# Mutating an antibody Fv against a Mycetocola DUF4440 protein

The antibody Fv covered a patch of loops and neighbouring helix and strand on its target, a DUF4440 domain-containing protein from Mycetocola. This surface mixed aspartates, glutamates and arginines with alanines and a few larger nonpolar side chains. All structures and effects described here came from computation, and none was measured in an experiment.

Target sequence: MTTHTSPAGDTLSAVMTRWSDAVASGDTARIAALYTEDPLFQGLRPTPERDRAGVADYYGHQPAGLTPTVTPIDVRQTSENSILGFLAVDFAAPGRPLVETHLTVQILRIDDEWLINHYHVSRRPLPAA

Starting Fv: VH: QVQLVQSGGGLVKPGGSLRLSCAASGFTFSILAMSWIRQAPGKGLEWVSDIYWRGGRTEYADFVKGRLTISRDNVKNSMYLHMNSLRVEDTAVYYCARILWKSAVWGQGTLVTVSA VL: EIVMTQSPGTLSLSPGETATLSCRASQMVFSIGLAWYQQRRGQAPRLLIYGASTRATDTPDRFRGSGSGTDFILTISRLEPEDFAVYYCQYNQGSVRTFGQGTKLEIK

Co-folded model of the target and the binder:
Amino acid sequence: MTTHTSPAGDTLSAVMTRWSDAVASGDTARIAALYTEDPLFQGLRPTPERDRAGVADYYGHQPAGLTPTVTPIDVRQTSENSILGFLAVDFAAPGRPLVETHLTVQILRIDDEWLINHYHVSRRPLPAA
Amino acid sequence: QVQLVQSGGGLVKPGGSLRLSCAASGFTFSILAMSWIRQAPGKGLEWVSDIYWRGGRTEYADFVKGRLTISRDNVKNSMYLHMNSLRVEDTAVYYCARILWKSAVWGQGTLVTVSA
Amino acid sequence: EIVMTQSPGTLSLSPGETATLSCRASQMVFSIGLAWYQQRRGQAPRLLIYGASTRATDTPDRFRGSGSGTDFILTISRLEPEDFAVYYCQYNQGSVRTFGQGTKLEIK
């Protein structure tokens, strides 16, 4: 007898929890270590990043005290070693307006570790009042 | 200050072995891929090998497979090129490098001479 | 698999002139992975241009990169004596790393 939530959903949630904690820590090397060696990373800056150093630089230029709140929306297991996640992420920082986003990630299993290989975030439109 | 300092190298006979060393400082070495590139006298730059952050993931140019082995020690912030079965055509300056999208840092180069 | 072919092999010019250096890929490549390096005699290479057209830190504005697809150009305006060196293009996409064979820019 078994009951469980989606294994892909559980995997995505675990990765995104580690990501959220790392971002909240402000430790850019810790954040970058959650990505593959050559990720495709599109943040909210005009130019993408293509390596861990670029990811670290991106988060090093974010406001002090940046804290994400992650709400998974959907998940797809695209292969044995690949999961696609769609999430809402709200970024808060002291003295700054909340930045509401949608995030798409691809996570890959490499040497039994799930790492972010693709990251694309965009600002989320607010619902009509 | 980001810096790569190389050591090792020298003169060896064909069939001999050498280990080249590259010591890194000024950046978080343990999370970044590293490269070896070589340059034969009067010739161009030739990629030799990459090693990924954990050391278990490596890539090699076709011409060096089986003879040259890249490794790293993330505790010592060091990368190595283990060279075996050396041939005269392996004579070159060997560079360690941290090649990123927006920046590159190169070591000073280490000469390896293979001759009878 | 991807071959980067540079031309000319040697370019002889005088200070103050403009140099045009070509790099051709054997198949279509993405500009974001295309870089240019300078190597002066007796020195390690130095990154000049990344993303085909973006100058790296400390690259003088007389160095300009352009091109896309299979054809890329490095233009060096108002040549200074220190610009007489060897130039390499390099393509990097994930684990693919390929240098061109170099163009030597020498003083006439």
């Amino acid at each position: 007898m078994t009951t469980h939530t989606s294994p892909a959903g559980d995997t995505l949630s675990a990765v995104m929890t580690r990501w959220s904690d790392a971002v909240a820590s402000g430790d850019t090397a810790r954040i970058a270590a959650l990505y593959t060696e050559d990720p495709l990373f599109q943040g909210l800056r005009p130019t993408p990043e293509r390596d861990r150093a670029g990811v670290a630089d991106y988060y090093g230029h974010q406001p002090a005290g940046l804290t994400p709140t992650v709400t998974p929306i959907d998940v797809r297991q695209t292969s044995e070693n690949s999961i696609l996640g769609f999430l809402a992420v709200d970024f808060a920082a002291p003295g700054r307006p909340l930045v509401e986003t949608h995030l798409t990630v691809q996570i890959l299993r490499i040497d039994d570790e799930w790492l972010i290989n693709h990251y694309h975030v965009s600002r989320r439109p607010l619902p009509a009042a | 200050q980001v810096q790569l300092v190389q050591s090792g190298g020298g003169l060896v006979k064909p069939g001999g072995s050498l280990r080249l060393s590259c010591a890194a400082s000024g950046f978080t070495f343990s999370i970044l891929a590293m490269s070896w590139i070589r340059q034969a006298p009067g010739k161009g730059l030739e990629w030799v090998s990459d090693i990924y952050w954990r050391g278990g993931r490596t890539e090699y140019a076709d011409f060096v497979k089986g003879r040259l082995t890249i490794s790293r020690d993330n505790v010592k912030n060091s990368m190595y090129l283990h060279m075996n079965s050396l041939r005269v055509e392996d004579t070159a300056v060997y560079y360690c490098a941290r090649i990123l999208w927006k920046s590159a840092v190169w070591g000073q180069g280490t000469l390896v001479t293979v001759s009878a | 698999e991807i071959v980067m072919t540079q031309s000319p092999g040697t370019l002889s010019l005088s200070p103050g002139e403009t140099a045009t250096l070509s790099c051709r890929a054997s198949q279509m490549v993405f500009s974001i992975g295309l870089a240019w390096y300078q190597q002066r005699r007796g020195q390690a290479p130095r990154l000049l241009i990344y993303g085909a057209s973006t100058r790296a830190t400390d690259t003088p504005d007389r160095f300009r990169g352009s091109g896309s697809g299979t054809d890329f150009i490095l233009t060096i305006s108002r040549l200074e004596p220190e610009d007489f060196a060897v130039y390499y293009c390099q393509y990097n996409q994930g684990s693919v790393r390929t240098f061109g064979q170099g163009t030597k820019l020498e003083i006439k």

Binder residues are labelled heavy or light and numbered sequentially along each chain. Each variant was compared with the parent sequence, meaning the best design up to that point.

1. Heavy A33R, in CDR-H1, left predicted binding about the same. Alanine had no steady contact with the target, whereas arginine lay against target Glu37 and made a backbone hydrogen bond with it. Contacts with target Glu49 and Arg50 were lost elsewhere, perhaps cancelling the gain, and the mutation was not kept.

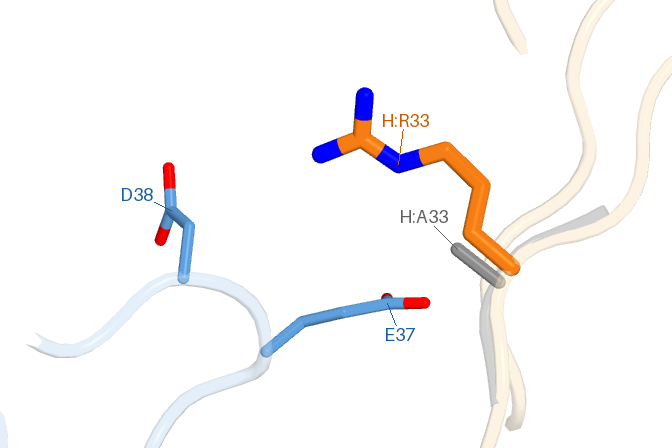
Heavy A33R is shown near target Glu37 and Asp38, with the old side chain gray, the new one orange and target residues blue. Only one of the repeated predictions is pictured each time, with dashes for its possible hydrogen bonds; some don't hold up in repeat predictions, and the text doesn't count them.

2. Heavy R57M, in CDR-H2, had a strongly negative predicted effect. The arginine had rested against target Ile110, and with methionine the complex could not be modelled reliably. Methionine can also make nonpolar contacts, so the missing positive charge, close to target Asp111, was a plausible cause. Arginine stayed.

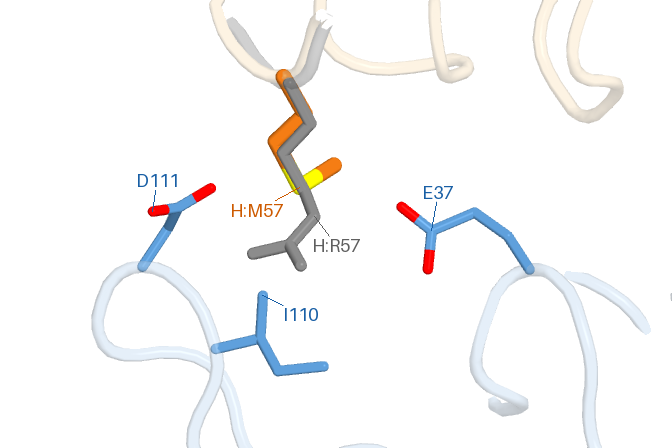
Heavy R57M is overlaid on the parent's pose beside target Glu37, Ile110 and Asp111.

3. With light G33Y, in CDR-L1, the Fv was expected to be a stronger binder. Glycine had only grazed target Arg50, and tyrosine brushed both Arg50 and Leu40. Elsewhere, heavy Lys102 no longer sat near the similarly charged target Arg45, although heavy Trp101 lost its contact with target Glu49 and light Ile32 its hydrogen bond to target Arg50. These mixed changes did not clearly explain the gain. The variant became the parent sequence.

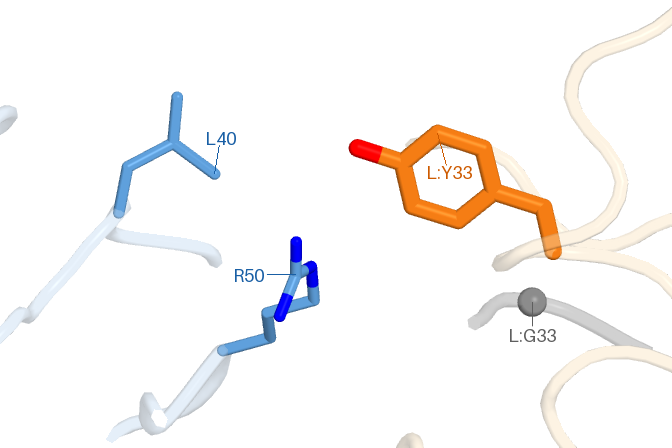
Light G33Y is shown with target Leu40 and Arg50.

4. Heavy Y52D and G56F were made together in CDR-H2, and the predicted effect was positive. A tyrosine lying against target Glu37 gave way to an aspartate near target Glu37 and Asp111, normally a repulsive arrangement. However, phenylalanine reached target Asp111 where glycine had made no lasting contact, and heavy Arg57 gained a salt bridge to the same residue. This variant alone could not divide the credit, and both mutations were carried forward.

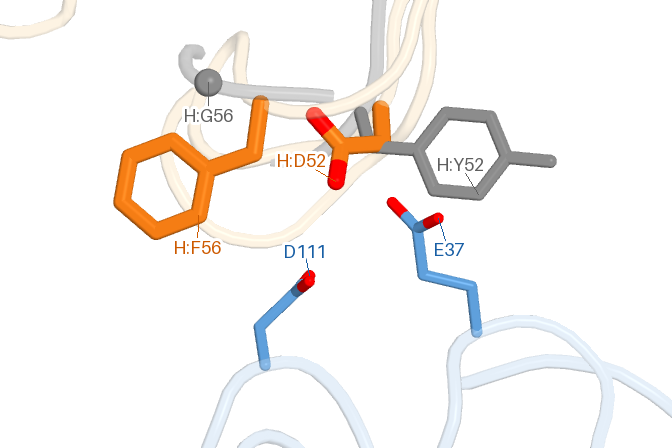
Heavy Y52D and G56F are shown with target Glu37 and Asp111.

5. Light I32L made no appreciable difference to predicted binding. Both isomers leaned on target Arg50, suggesting that this CDR-L1 contact was indifferent to where the side chain branched. The parent sequence kept isoleucine.

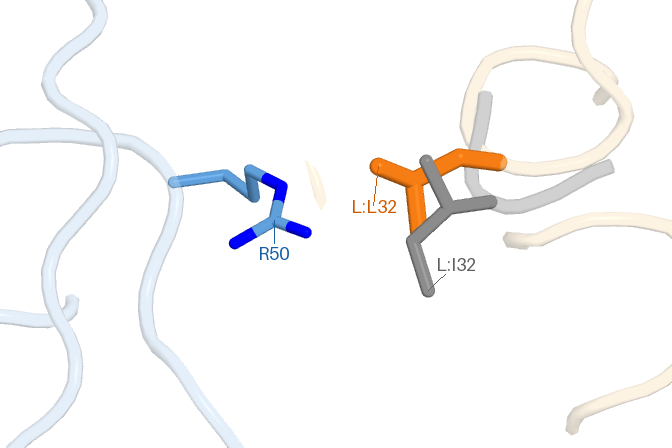
Light I32L is shown next to target Arg50.

6. The variant combining heavy D52H and W101R was expected to be a much weaker binder, and it was dropped. No dependable binding geometry emerged. Heavy Trp101, in CDR-H3, had lain against target Arg50, where an arginine might be repelled. Histidine also removed the negative charge at heavy position 52, so either mutation could have been responsible.

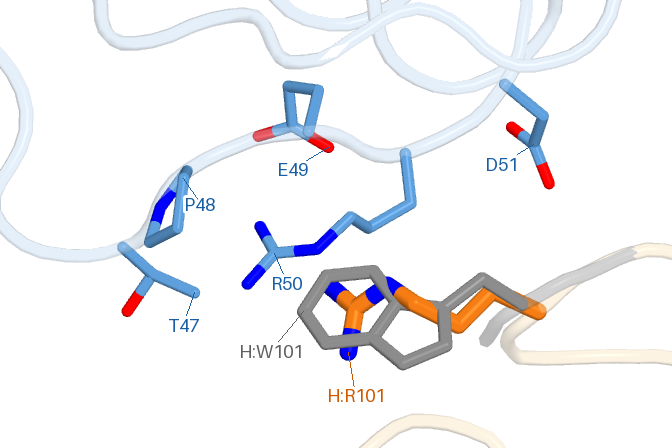
Heavy W101R is shown along the target stretch from Thr47 to Asp51.

7. For heavy D52Y, a return to the starting residue, the predicted effect was large and negative. Tyrosine again settled against target Glu37, but heavy Trp53 lost its backbone hydrogen bond to that residue, and heavy Arg57 lost its salt bridge to target Asp111. Aspartate therefore mattered with heavy Phe56 present, possibly because it left room for its neighbours or helped orient them. It was retained.

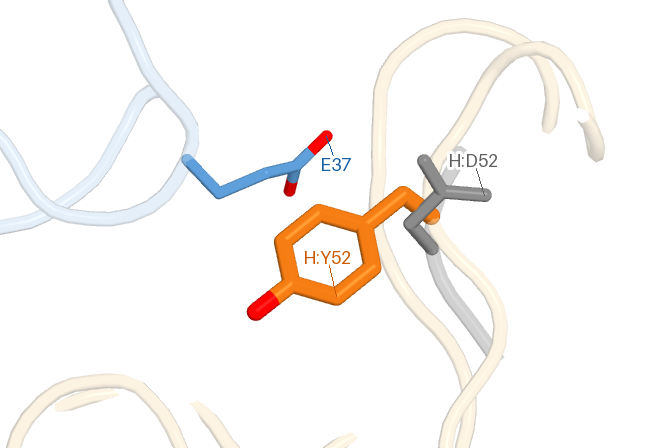
Heavy D52Y is shown beside target Glu37.

8. Heavy A33R, repeated on the current parent sequence, gave a predicted gain in binding and was adopted. Alanine had scarcely reached target Glu37, while arginine made both a backbone hydrogen bond and a salt bridge with it. That bridge had been absent in variant 1. Replacing heavy Tyr52 with aspartate may have opened access to the glutamate, although two other mutations also distinguished the backgrounds.

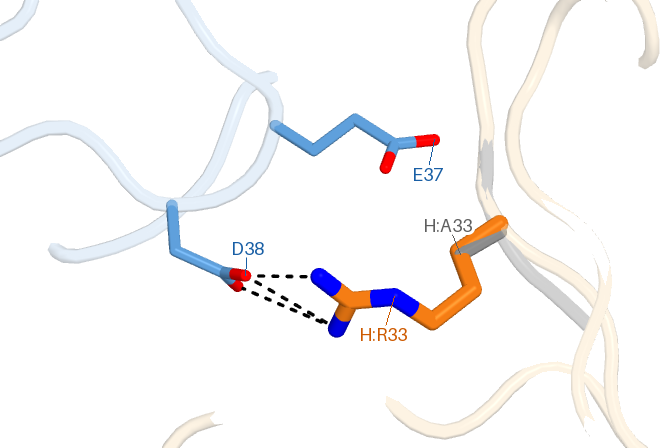
Heavy A33R is shown with target Glu37 and Asp38.

9. Heavy D52Y, now alongside heavy Arg33, was again expected to give a far weaker binder. Tyrosine replaced the close approach of negative charges with a contact on target Glu37, but the bridge between heavy Arg57 and target Asp111 vanished once more. Keeping that bridge seemed to outweigh the apparent repulsion, and aspartate stayed.

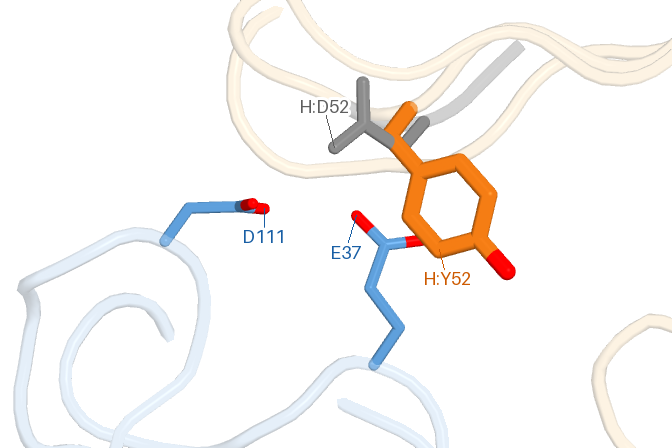
Heavy D52Y is shown with target Glu37 and Asp111.

10. Heavy R33D sharply weakened predicted binding and was discarded. Arginine had been hydrogen-bonded and salt-bridged to target Glu37, whereas the aspartate variant could not be placed with confidence. The charge reversal probably turned attraction into repulsion beside target Glu37 and Asp38.

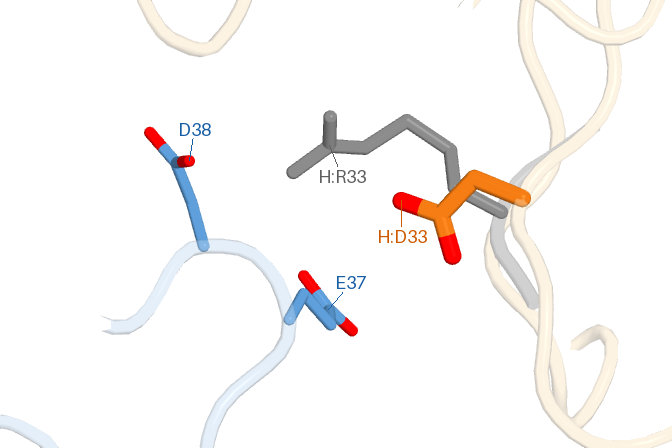
Heavy R33D is shown near target Glu37 and Asp38.

11. The predicted effect of heavy W101N was positive. Asparagine preserved both of tryptophan's interactions, the contact with target Arg50 and the backbone hydrogen bond to target Asp51, so the contacts alone did not account for the improvement. A compact, neutral, polar side chain may have suited this charged loop better than a bulky ring. The mutation joined the parent sequence.

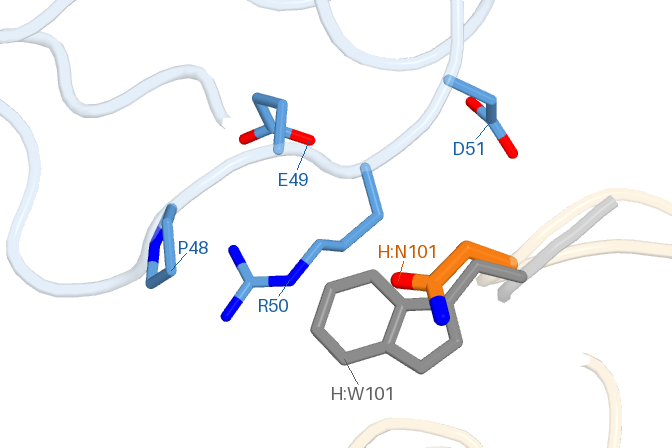
Heavy W101N is shown with target Pro48, Glu49, Arg50 and Asp51.

12. Heavy F56W with heavy L100Y was expected to make a much weaker binder. Tryptophan still lay on target Asp111, and tyrosine added target Gly54 to leucine's contacts with target Asp51 and Ala53. Heavy Leu32 and Lys102 also gained contacts. Yet heavy Arg33 lost its salt bridge to target Glu37, and heavy Asn101 its hydrogen bond to target Asp51. One or both larger rings may have displaced these polar pairings, and neither was kept.

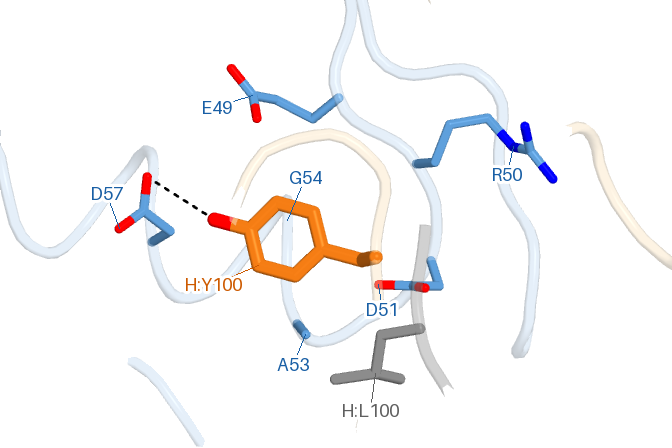
Heavy L100Y is shown among target residues including Asp51, Ala53 and Gly54.

13. Pairing heavy W53V with light G94N had a strongly negative predicted effect, leaving no trustworthy model of the complex. Tryptophan had contacted target Glu37 and Arg52, whereas the CDR-L3 glycine had only skimmed target Asp38. Loss of the large ring was the likelier cause, though it was not tested alone. The parent sequence was unchanged.

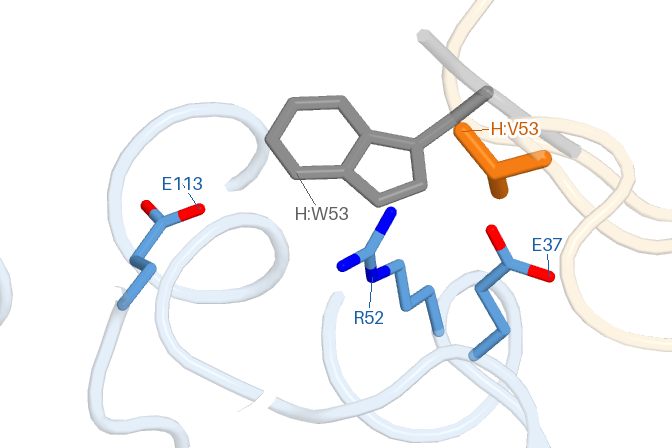
Heavy W53V is shown with target Glu37, Arg52 and Glu113.

14. An Fv carrying heavy I31F and D52Y was expected to bind far more weakly, and its position on the target was uncertain. Isoleucine had rested on target Ala29 and made a backbone hydrogen bond to target Arg52. Since heavy D52Y had already been damaging alone, little could be inferred about the phenylalanine. Both mutations were set aside.

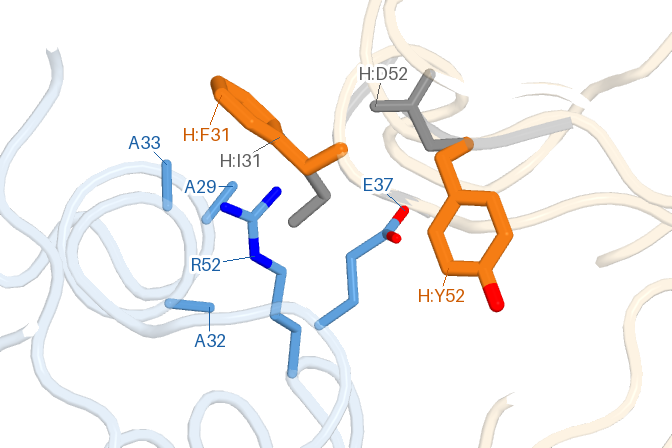
Heavy I31F and D52Y are overlaid on the parent's pose with target Ala29, Ala32, Ala33, Glu37 and Arg52.

15. Light G94S was predicted to be neutral. Serine, like glycine, made only glancing contact with target Asp38, so its hydroxyl apparently added little. Glycine was retained.

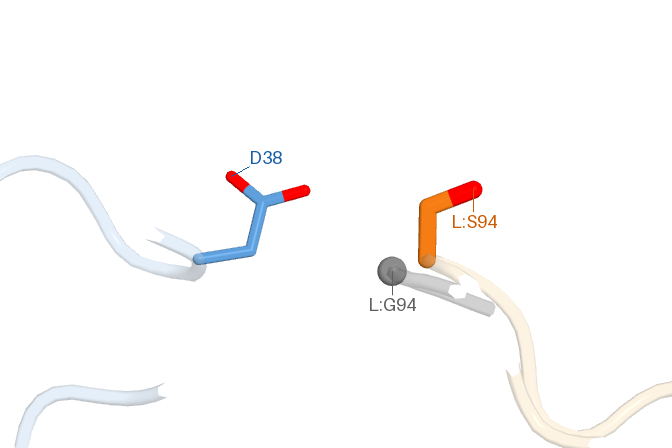
Light G94S is shown beside target Asp38.

The best design overall was variant 11, carrying heavy A33R, Y52D, G56F and W101N together with light G33Y. It was expected to be a much stronger binder than the starting Fv, and its interface was modelled with confidence.

Final Fv: VH: QVQLVQSGGGLVKPGGSLRLSCAASGFTFSILRMSWIRQAPGKGLEWVSDIDWRGFRTEYADFVKGRLTISRDNVKNSMYLHMNSLRVEDTAVYYCARILNKSAVWGQGTLVTVSA VL: EIVMTQSPGTLSLSPGETATLSCRASQMVFSIYLAWYQQRRGQAPRLLIYGASTRATDTPDRFRGSGSGTDFILTISRLEPEDFAVYYCQYNQGSVRTFGQGTKLEIK

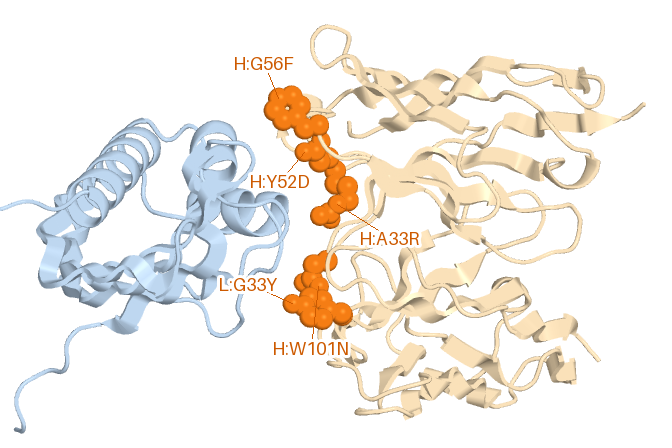
The final complex is shown with the target pale blue, the binder pale orange and the side chains that differ from the start as orange spheres.

Against this target, the predictions favored positive side chains facing the acidic residues. Heavy Arg33 paired with target Glu37 and Asp38, heavy Arg54 with target Glu113, heavy Arg57 with target Asp111, and heavy Lys102 with target Glu49. Heavy position 52 nevertheless preferred aspartate to tyrosine, apparently because it supported the neighbouring interactions.

Around these charges, the favored design placed aromatic rings at heavy 53 and 56, aliphatic side chains at heavy 31 and 100, a neutral amide at heavy 101 and tyrosine at light 33. Light 32 and 94 tolerated conservative changes. The predictions argued against reversing the charge at heavy 33, removing it at heavy 57, or restoring tyrosine at heavy 52. With less certainty, because the mutations came in pairs, they also discouraged shrinking heavy 53, enlarging heavy 56 and 100 together, or putting arginine at heavy 101 beside target Arg50.